# Substitutions at a nanobody interface with a DUF7662 domain-containing protein

The target was a DUF7662 domain-containing protein from Bacillales.

Target sequence: MRGEKYLQLQQFLKSNGSECITLSFGNIEMILGFKLPDSAYKYSAWWSNNIGSHTQAHSWVDAGYKTQSIQLGNQVIFKKDIIR

Starting nanobody sequence: QVQLVESGGGLVQPGGSLRLSCAASGIISRILLVGWYRQAPGKQRELVARSMSDGSTIYADSVKGRFTISRDNDKSTVYLQMNSLKPEDTAVYYCNILYQLYGSGDVFDSWGQGTQVTVSS

Structure prediction before any mutation:
Amino acid sequence: MRGEKYLQLQQFLKSNGSECITLSFGNIEMILGFKLPDSAYKYSAWWSNNIGSHTQAHSWVDAGYKTQSIQLGNQVIFKKDIIR
Amino acid sequence: QVQLVESGGGLVQPGGSLRLSCAASGIISRILLVGWYRQAPGKQRELVARSMSDGSTIYADSVKGRFTISRDNDKSTVYLQMNSLKPEDTAVYYCNILYQLYGSGDVFDSWGQGTQVTVSS
Repeated sequence: MRGEKYLQLQQFLKSNGSECITLSFGNIEMILGFKLPDSAYKYSAWWSNNIGSHTQAHSWVDAGYKTQSIQLGNQVIFKKDIIR
Repeated sequence: QVQLVESGGGLVQPGGSLRLSCAASGIISRILLVGWYRQAPGKQRELVARSMSDGSTIYADSVKGRFTISRDNDKSTVYLQMNSLKPEDTAVYYCNILYQLYGSGDVFDSWGQGTQVTVSS
């Protein structure tokens, strides 16, 4: 592995295929096998889709998803980035 | 919500084998992830094995080559074959699924109650 901490989330999203997926923070931690960092709970910017400045964004952007809605400490909605 | 019941735990000598079963009750339209976790006394619950809907599997390094996750979709049952057991494998083992109903974007999870595995000489 290239040290990519959130790869299991990428694999999960790639394998799902749904256009829209709502995951609780608990669901995400079960998928990852470890707790999200405090910054993920505190700052919506942690969930930014900008892969240049937020390396964790690779886990959903490279799976073809973007974060659409963030409720910190509760849930994240991932929407498939559809090519029309 | 889906109910999960684990079985197959027990007491075994080092080097022995056990096969854990996790039977799901209820109607599951789509299983997204199936996992086995364990929790030893005084420790946090840890991932042991995971199987995703595309058939890919992940194992904790401590169990690679010794444990095998599998499932029987016809019976809605998940298995963990545990070979070459060591005292450090002693823990309560839990099965877990993430699933969807009828194409919903909402994800649900269910956990079993746990089954004790004890490896001692």

Structures and outcomes alike were computed, so every verdict below is a prediction and not a measured affinity. Residues are numbered sequentially along each chain.

## M to F at position 52

The call for M to F at position 52, in the binder's CDR2, was that predicted binding went up, and by a large margin. In the starting design, M52 made only slight contact with the target's Q8, Q11 and F12. F52 settled firmly against Q11 and F12. Nearby, the binder's R30 gained a hydrogen bond to the target's N16, and S56 gained one to Q11. A likely reason is that an aromatic ring suits a spot beside another aromatic residue, F12. F52 was carried forward into the running best.

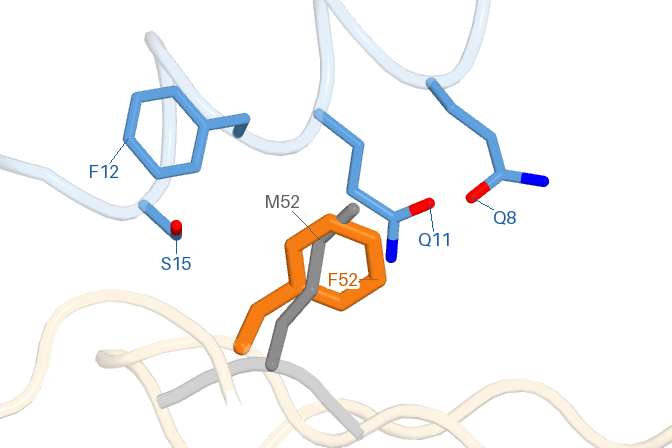
Close-up of M to F at position 52, with the old side chain in gray, the new one in orange and the target's Q8, Q11, F12 and S15 in blue. These views use one predicted model apiece and draw its polar contacts as dashes; the text follows the consensus of the predictions, so the two can differ.

## S to I at position 53 and L to V at position 98

This step tried S to I at position 53 in CDR2 with L to V at position 98 in CDR3; binding to the target dropped, per the model. S53 had made hydrogen bonds to the target's S15, at both its side chain and its backbone, whereas I53 could offer only nonpolar contact there. L98 had touched F12, M30 and I31; V98 kept F12 alone. R30 also lost its bond to N16, while D109 gained one to N27. The smaller side chain at 98 probably filled less of the greasy patch, though the two substitutions were not separated. The running best kept S53 and L98.

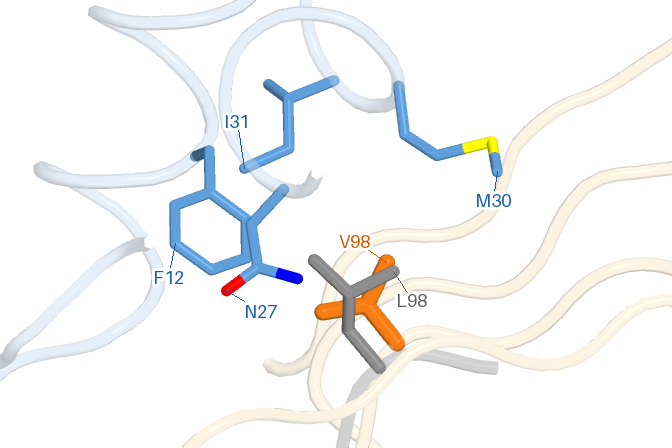
Close-up of L to V at position 98, with the target's F12, N27, M30 and I31.

## L to F at position 32 and F to T at position 52

Basically, L to F at position 32 in CDR1, combined with F to T at position 52 in CDR2, pushed predicted binding sharply downward. F32 still rested on the target's F12, as L32 had. T52 was left with a faint contact to Q8, where F52 had covered Q11 and F12. The whole pose shifted: R30 lost its hydrogen bonds to N16 and S18, and L33 moved off F12 and onto M30. The small, polar threonine may have been too slight to replace the ring, but the pair does not prove it. Neither substitution was kept.

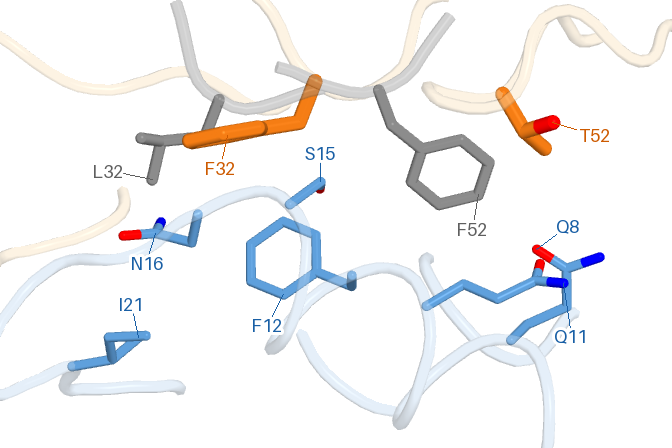
Close-up of L to F at position 32 and F to T at position 52, with the target's Q8, Q11, F12, S15, N16 and I21.

## G to T at position 105 and V to S at position 107

For engagement of the target, the predicted outcome of G to T at position 105 with V to S at position 107, both in CDR3, was no clear change. G105 had only grazed the target's T22. T105 touched C20 and bonded to T22 through both side chain and backbone. V107 had lain against I21 and L23; S107 gave up that nonpolar contact for hydrogen bonds to the backbone of T22. One reading is that the polar gains and the nonpolar loss offset each other. The running best stayed as it was, with G105 and V107.

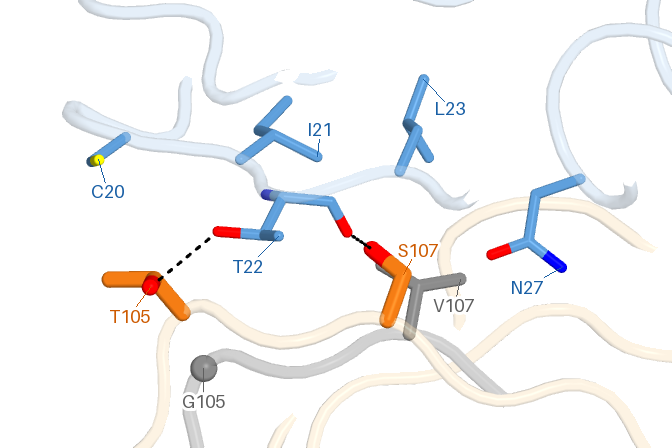
Close-up of G to T at position 105 and V to S at position 107, with the target's C20, I21, T22, L23 and N27.

## F to R at position 52 and L to G at position 98

The best guess from the model was that F to R at position 52 with L to G at position 98 weakened binding, and heavily. Before the step, F52 in CDR2 covered the target's Q11 and F12, and L98 in CDR3 covered F12, M30 and I31. The variant gave no pose reliable enough to read new contacts from. The pair replaced an aromatic ring with a charged chain and removed a nonpolar side chain altogether, which plausibly stripped the interface of much of its greasy surface. How much each contributed is unknown. Both were dropped.

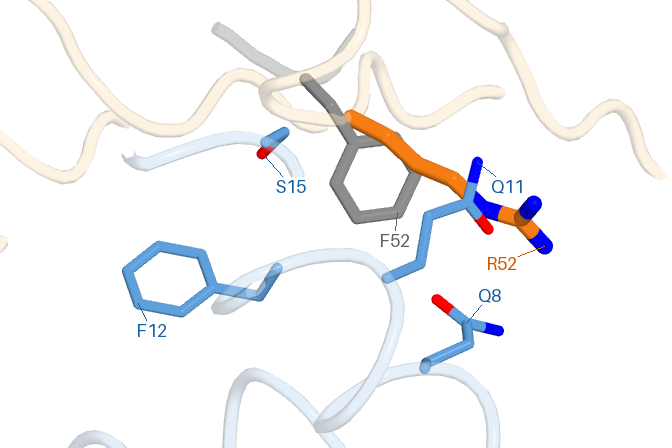
Close-up of F to R at position 52, with the variant laid onto the earlier design's pose, beside the target's Q8, Q11, F12 and S15.

## I to Q at position 58 and V to Y at position 107

The call for I to Q at position 58 in CDR2 with V to Y at position 107 in CDR3 was that predicted binding went down, by a large margin. I58 had rested on the target's Q8, and V107 on I21 and L23. Again, the model produced no trustworthy placement, so the contacts cannot show what failed. Tyrosine is much bulkier than valine and may not have fitted in the same space, but the glutamine cannot be cleared of blame. I58 and V107 stayed in the running best.

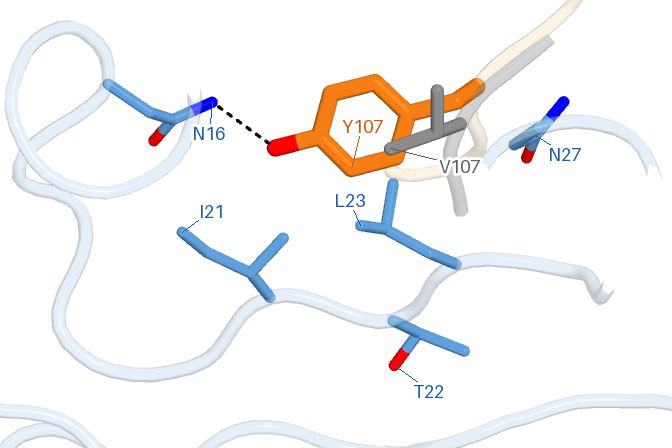
Close-up of V to Y at position 107, with the target's N16, I21, T22, L23 and N27.

## L to F at position 98 and D to L at position 109

This step tried L to F at position 98 with D to L at position 109, both in CDR3; binding to the target rose strongly, per the model. L98 had touched the target's F12, M30 and I31; F98 lay against N27, M30 and I31. L109 kept the contact with M30 that D109 had made. Elsewhere, Q100 gained a hydrogen bond to S18, and the backbones of G105 and V107 each bonded to that of T22. Swapping a charged residue for a nonpolar one beside M30, along with a larger ring at 98, probably suited this greasy patch, although the credit cannot be divided. Both substitutions were carried forward.

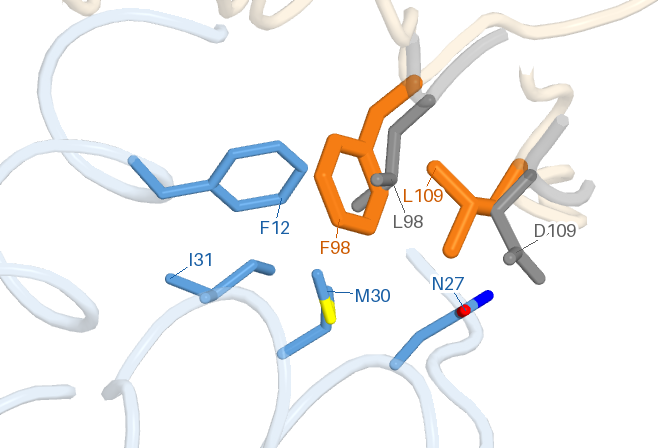
Close-up of L to F at position 98 and D to L at position 109, with the target's F12, N27, M30 and I31.

## S to V at position 56 and G to S at position 105

Basically, S to V at position 56 in CDR2 with G to S at position 105 in CDR3 pushed predicted binding upward, a plain gain. S56 had held a hydrogen bond to the target's Q11; V56 exchanged it for nonpolar contact with the same residue. G105 had bonded to T22 through its backbone alone. S105 kept that link, added a side-chain hydrogen bond to T22 and touched C20. The small hydroxyl side chain likely helped at 105, but the pair leaves the share of each open. Both joined the running best.

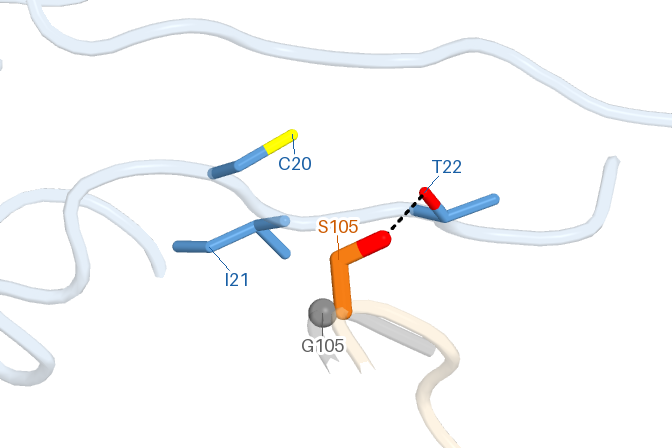
Close-up of G to S at position 105, with the target's C20, I21 and T22.

## F to I at position 108

For engagement of the target, the predicted outcome of F to I at position 108, in CDR3, was no clear change. F108 had brushed the target's N27 only lightly, and I108 made no lasting contact at all. With so little at stake before the step, there was probably little to lose. The running best kept F108.

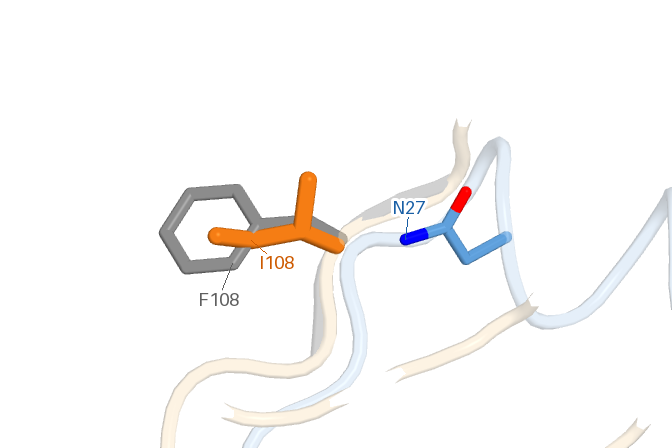
Close-up of F to I at position 108, with the target's N27.

## R to S at position 30 and R to E at position 50

The model's guess was that R to S at position 30 in CDR1 with R to E at position 50 in CDR2 weakened binding severely. R30 had bonded to the target's S18 and to the backbone of N16; S30 held neither. R50 had bonded to Q8 and to the backbone of M30 and I31, while E50 only skimmed those residues. Y37 gained a bond to the backbone of M30, yet this did not rescue the prediction. Reversing the charge at 50 probably spoiled its hydrogen bonding, with the loss at 30 perhaps adding to the damage. Both arginines were retained.

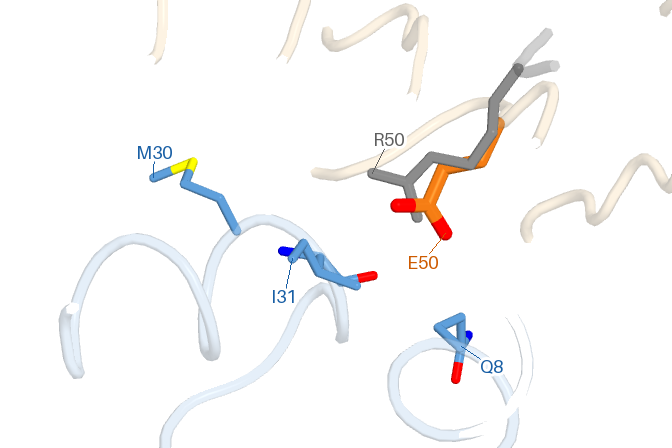
Close-up of R to E at position 50, with the target's Q8, M30 and I31.

## L to D at position 32 and F to I at position 108

The call for L to D at position 32 in CDR1 with F to I at position 108 in CDR3 was that predicted binding stayed about flat. L32 had rested on the target's F12 and N16. D32 still touched F12 and formed a hydrogen bond to N16. I108, like F108, only grazed N27, and Q100 moved its hydrogen bond from S18 to N16. The new polar contact may have made up for the lost nonpolar surface. The running best was unchanged.

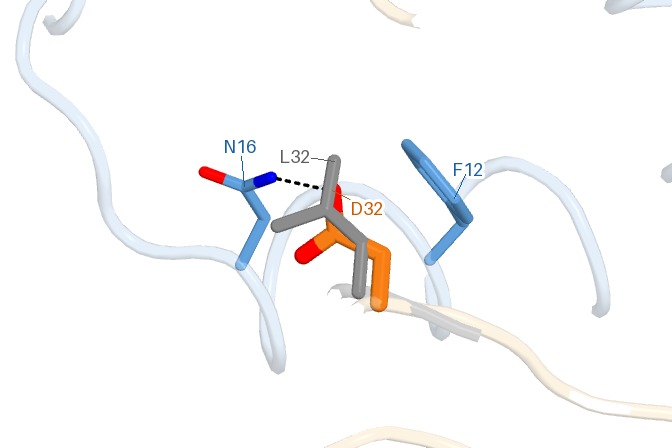
Close-up of L to D at position 32, with the target's F12 and N16.

## R to N at position 30 and D to I at position 106

This step tried R to N at position 30 in CDR1 with D to I at position 106 in CDR3; binding to the target held about steady, per the model. N30 kept the hydrogen bond to the target's S18 but lost the one to the backbone of N16, perhaps because asparagine is shorter than arginine. D106 had hardly met T22, whereas I106 lay against it. A small loss and a small gain may have cancelled out. Neither substitution was adopted.

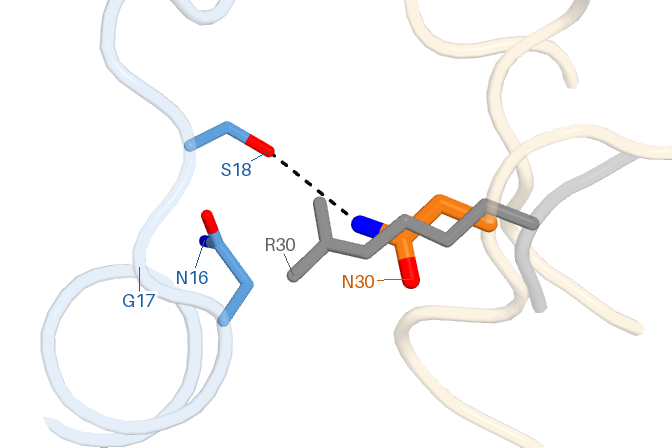
Close-up of R to N at position 30, with the target's N16, G17 and S18.

## L to V at position 32 and R to K at position 50

Basically, L to V at position 32 in CDR1 with R to K at position 50 in CDR2 pushed predicted binding nowhere much. V32 touched the target's F12 and N16, just as L32 had. K50 kept the hydrogen bonds to Q8 and to the backbone of I31, but lost the one to the backbone of M30 and the nonpolar contact with I31. Lysine shares arginine's positive charge, which may be why the exchange was tolerated. L32 and R50 remained.

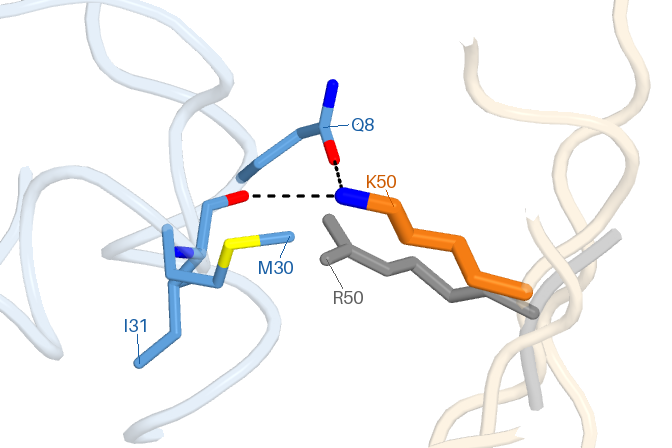
Close-up of R to K at position 50, with the target's Q8, M30 and I31.

## S to L at position 105 and V to W at position 107

For engagement of the target, the predicted outcome of S to L at position 105 with V to W at position 107, both in CDR3, was a large loss. S105 had touched C20 and bonded to T22 through side chain and backbone; L105 held no steady contact. V107 had rested on F12 and L23, with backbone bonds to T22 and N27, but W107 lay against N16 instead. Q100 also lost its bond to S18. Two much larger side chains probably could not fit where small ones had. Neither was kept.

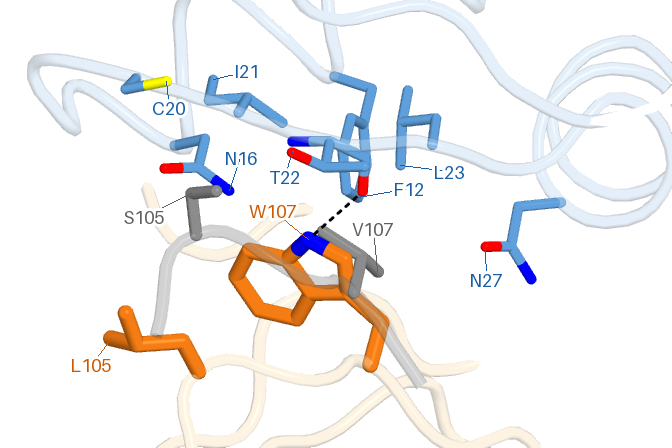
Close-up of S to L at position 105 and V to W at position 107, with the target's F12, N16, C20, I21, T22, L23 and N27.

## L to D at position 32

The model's guess was that L to D at position 32, in CDR1 and this time alone, left binding about unchanged. D32 kept its contact with the target's F12 and replaced nonpolar contact with N16 by a hydrogen bond. Q100 again bonded to N16 in place of S18. The position evidently accepted a polar, charged side chain in the model, probably because N16 is itself polar. L32 stayed in the running best.

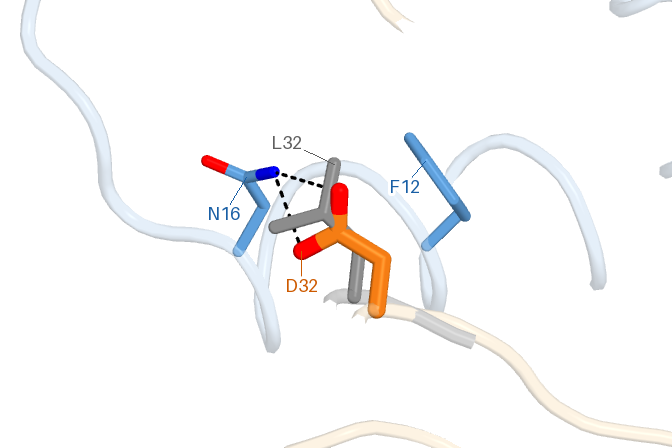
Close-up of L to D at position 32, made alone, with the target's F12 and N16.

## R to N at position 30 and I to L at position 58

The call for R to N at position 30 in CDR1 with I to L at position 58 in CDR2 was that predicted binding stayed about flat. N30 lost both of R30's hydrogen bonds and merely brushed the target's S18. L58 rested on Q8 as I58 had, as might be expected of two nonpolar side chains of equal size. The contacts do not explain why the loss at 30 cost so little. R30 and I58 were retained.

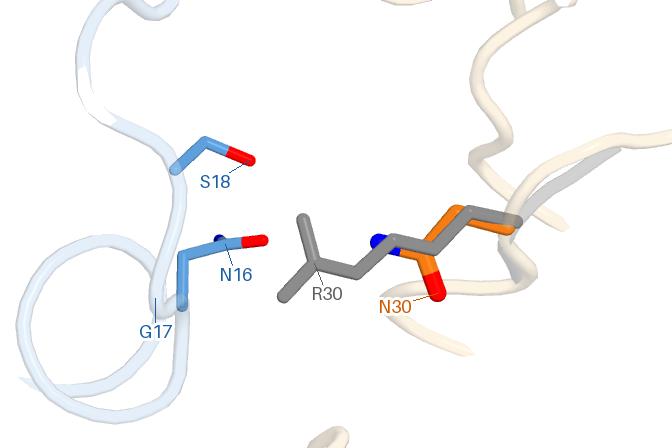
Close-up of R to N at position 30, with the target's N16, G17 and S18.

## F to T at position 52 and F to L at position 108

This step tried F to T at position 52 in CDR2 with F to L at position 108 in CDR3; binding to the target dropped, per the model. T52 only skimmed the target's Q11 and S15, where F52 had covered Q11 and F12. L108 lost the faint touch on N27. D54 and V56 both lost their contacts with Q11, and L109 came away from M30. Losing the ring at 52 was the likelier cause, since F108 had contributed so little. Both phenylalanines stayed.

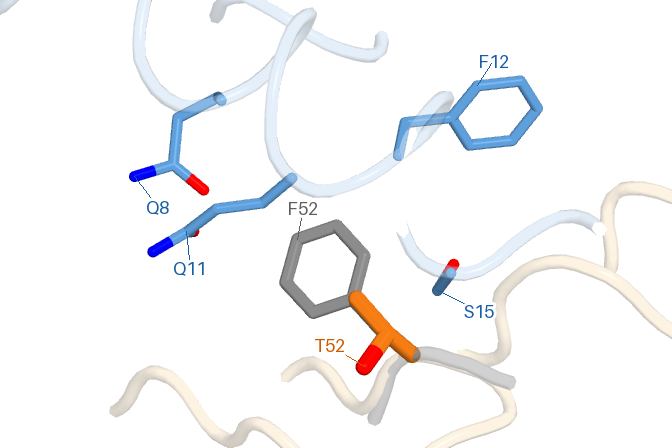
Close-up of F to T at position 52, with the target's Q8, Q11, F12 and S15.

## The final design

The overall best was the running best after S to V at position 56 and G to S at position 105. It also carried F52, F98 and L109, and its predicted binding was far better than that of the starting design.

Final nanobody sequence: QVQLVESGGGLVQPGGSLRLSCAASGIISRILLVGWYRQAPGKQRELVARSFSDGVTIYADSVKGRFTISRDNDKSTVYLQMNSLKPEDTAVYYCNIFYQLYGSSDVFLSWGQGTQVTVSS

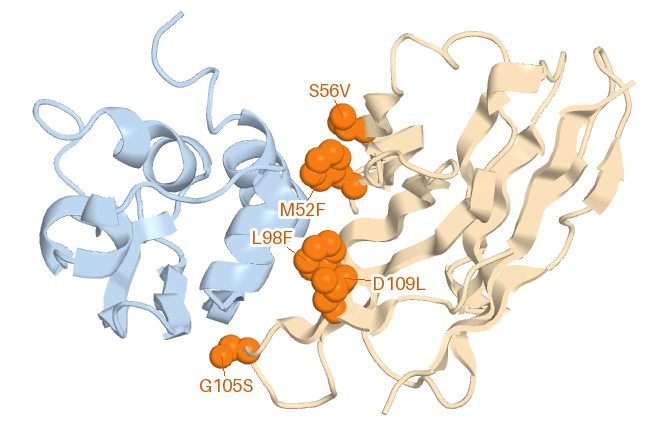
The whole final complex, with the target in pale blue, the binder in pale orange and the side chains that differ from the start as orange spheres.

## What this target wants from a binder

The predictions favor a greasy core flanked by hydrogen bonds. Position 52 has the clearest case: phenylalanine beside the target's Q11 and F12 brought a large predicted gain on its own, and every step that replaced it with threonine or arginine fared worse, though always with a second substitution. Position 98 favors a large nonpolar side chain against M30 and I31. Valine and glycine appeared there in losing pairs, and phenylalanine in a winning one with leucine at 109.

At 105, a small side chain with a hydroxyl, facing C20 and T22, looks best. Serine came with a gain and threonine with no change, while leucine came with a large loss. Position 107 should stay small, since tyrosine and tungsten-sized tryptophan both appeared in badly losing pairs. Position 50 favors a positive charge near Q8, M30 and I31; lysine was tolerated, but glutamate appeared in a heavy loss.

Other positions are more forgiving. Position 32 accepted valine or aspartate, and 30 accepted asparagine, without clear change. At 58, leucine served as well as isoleucine, whereas glutamine is doubtful. Position 108 matters little. What to avoid, then, is losing the ring at 52, shrinking 98, crowding 105 and 107, or placing a negative charge at 50.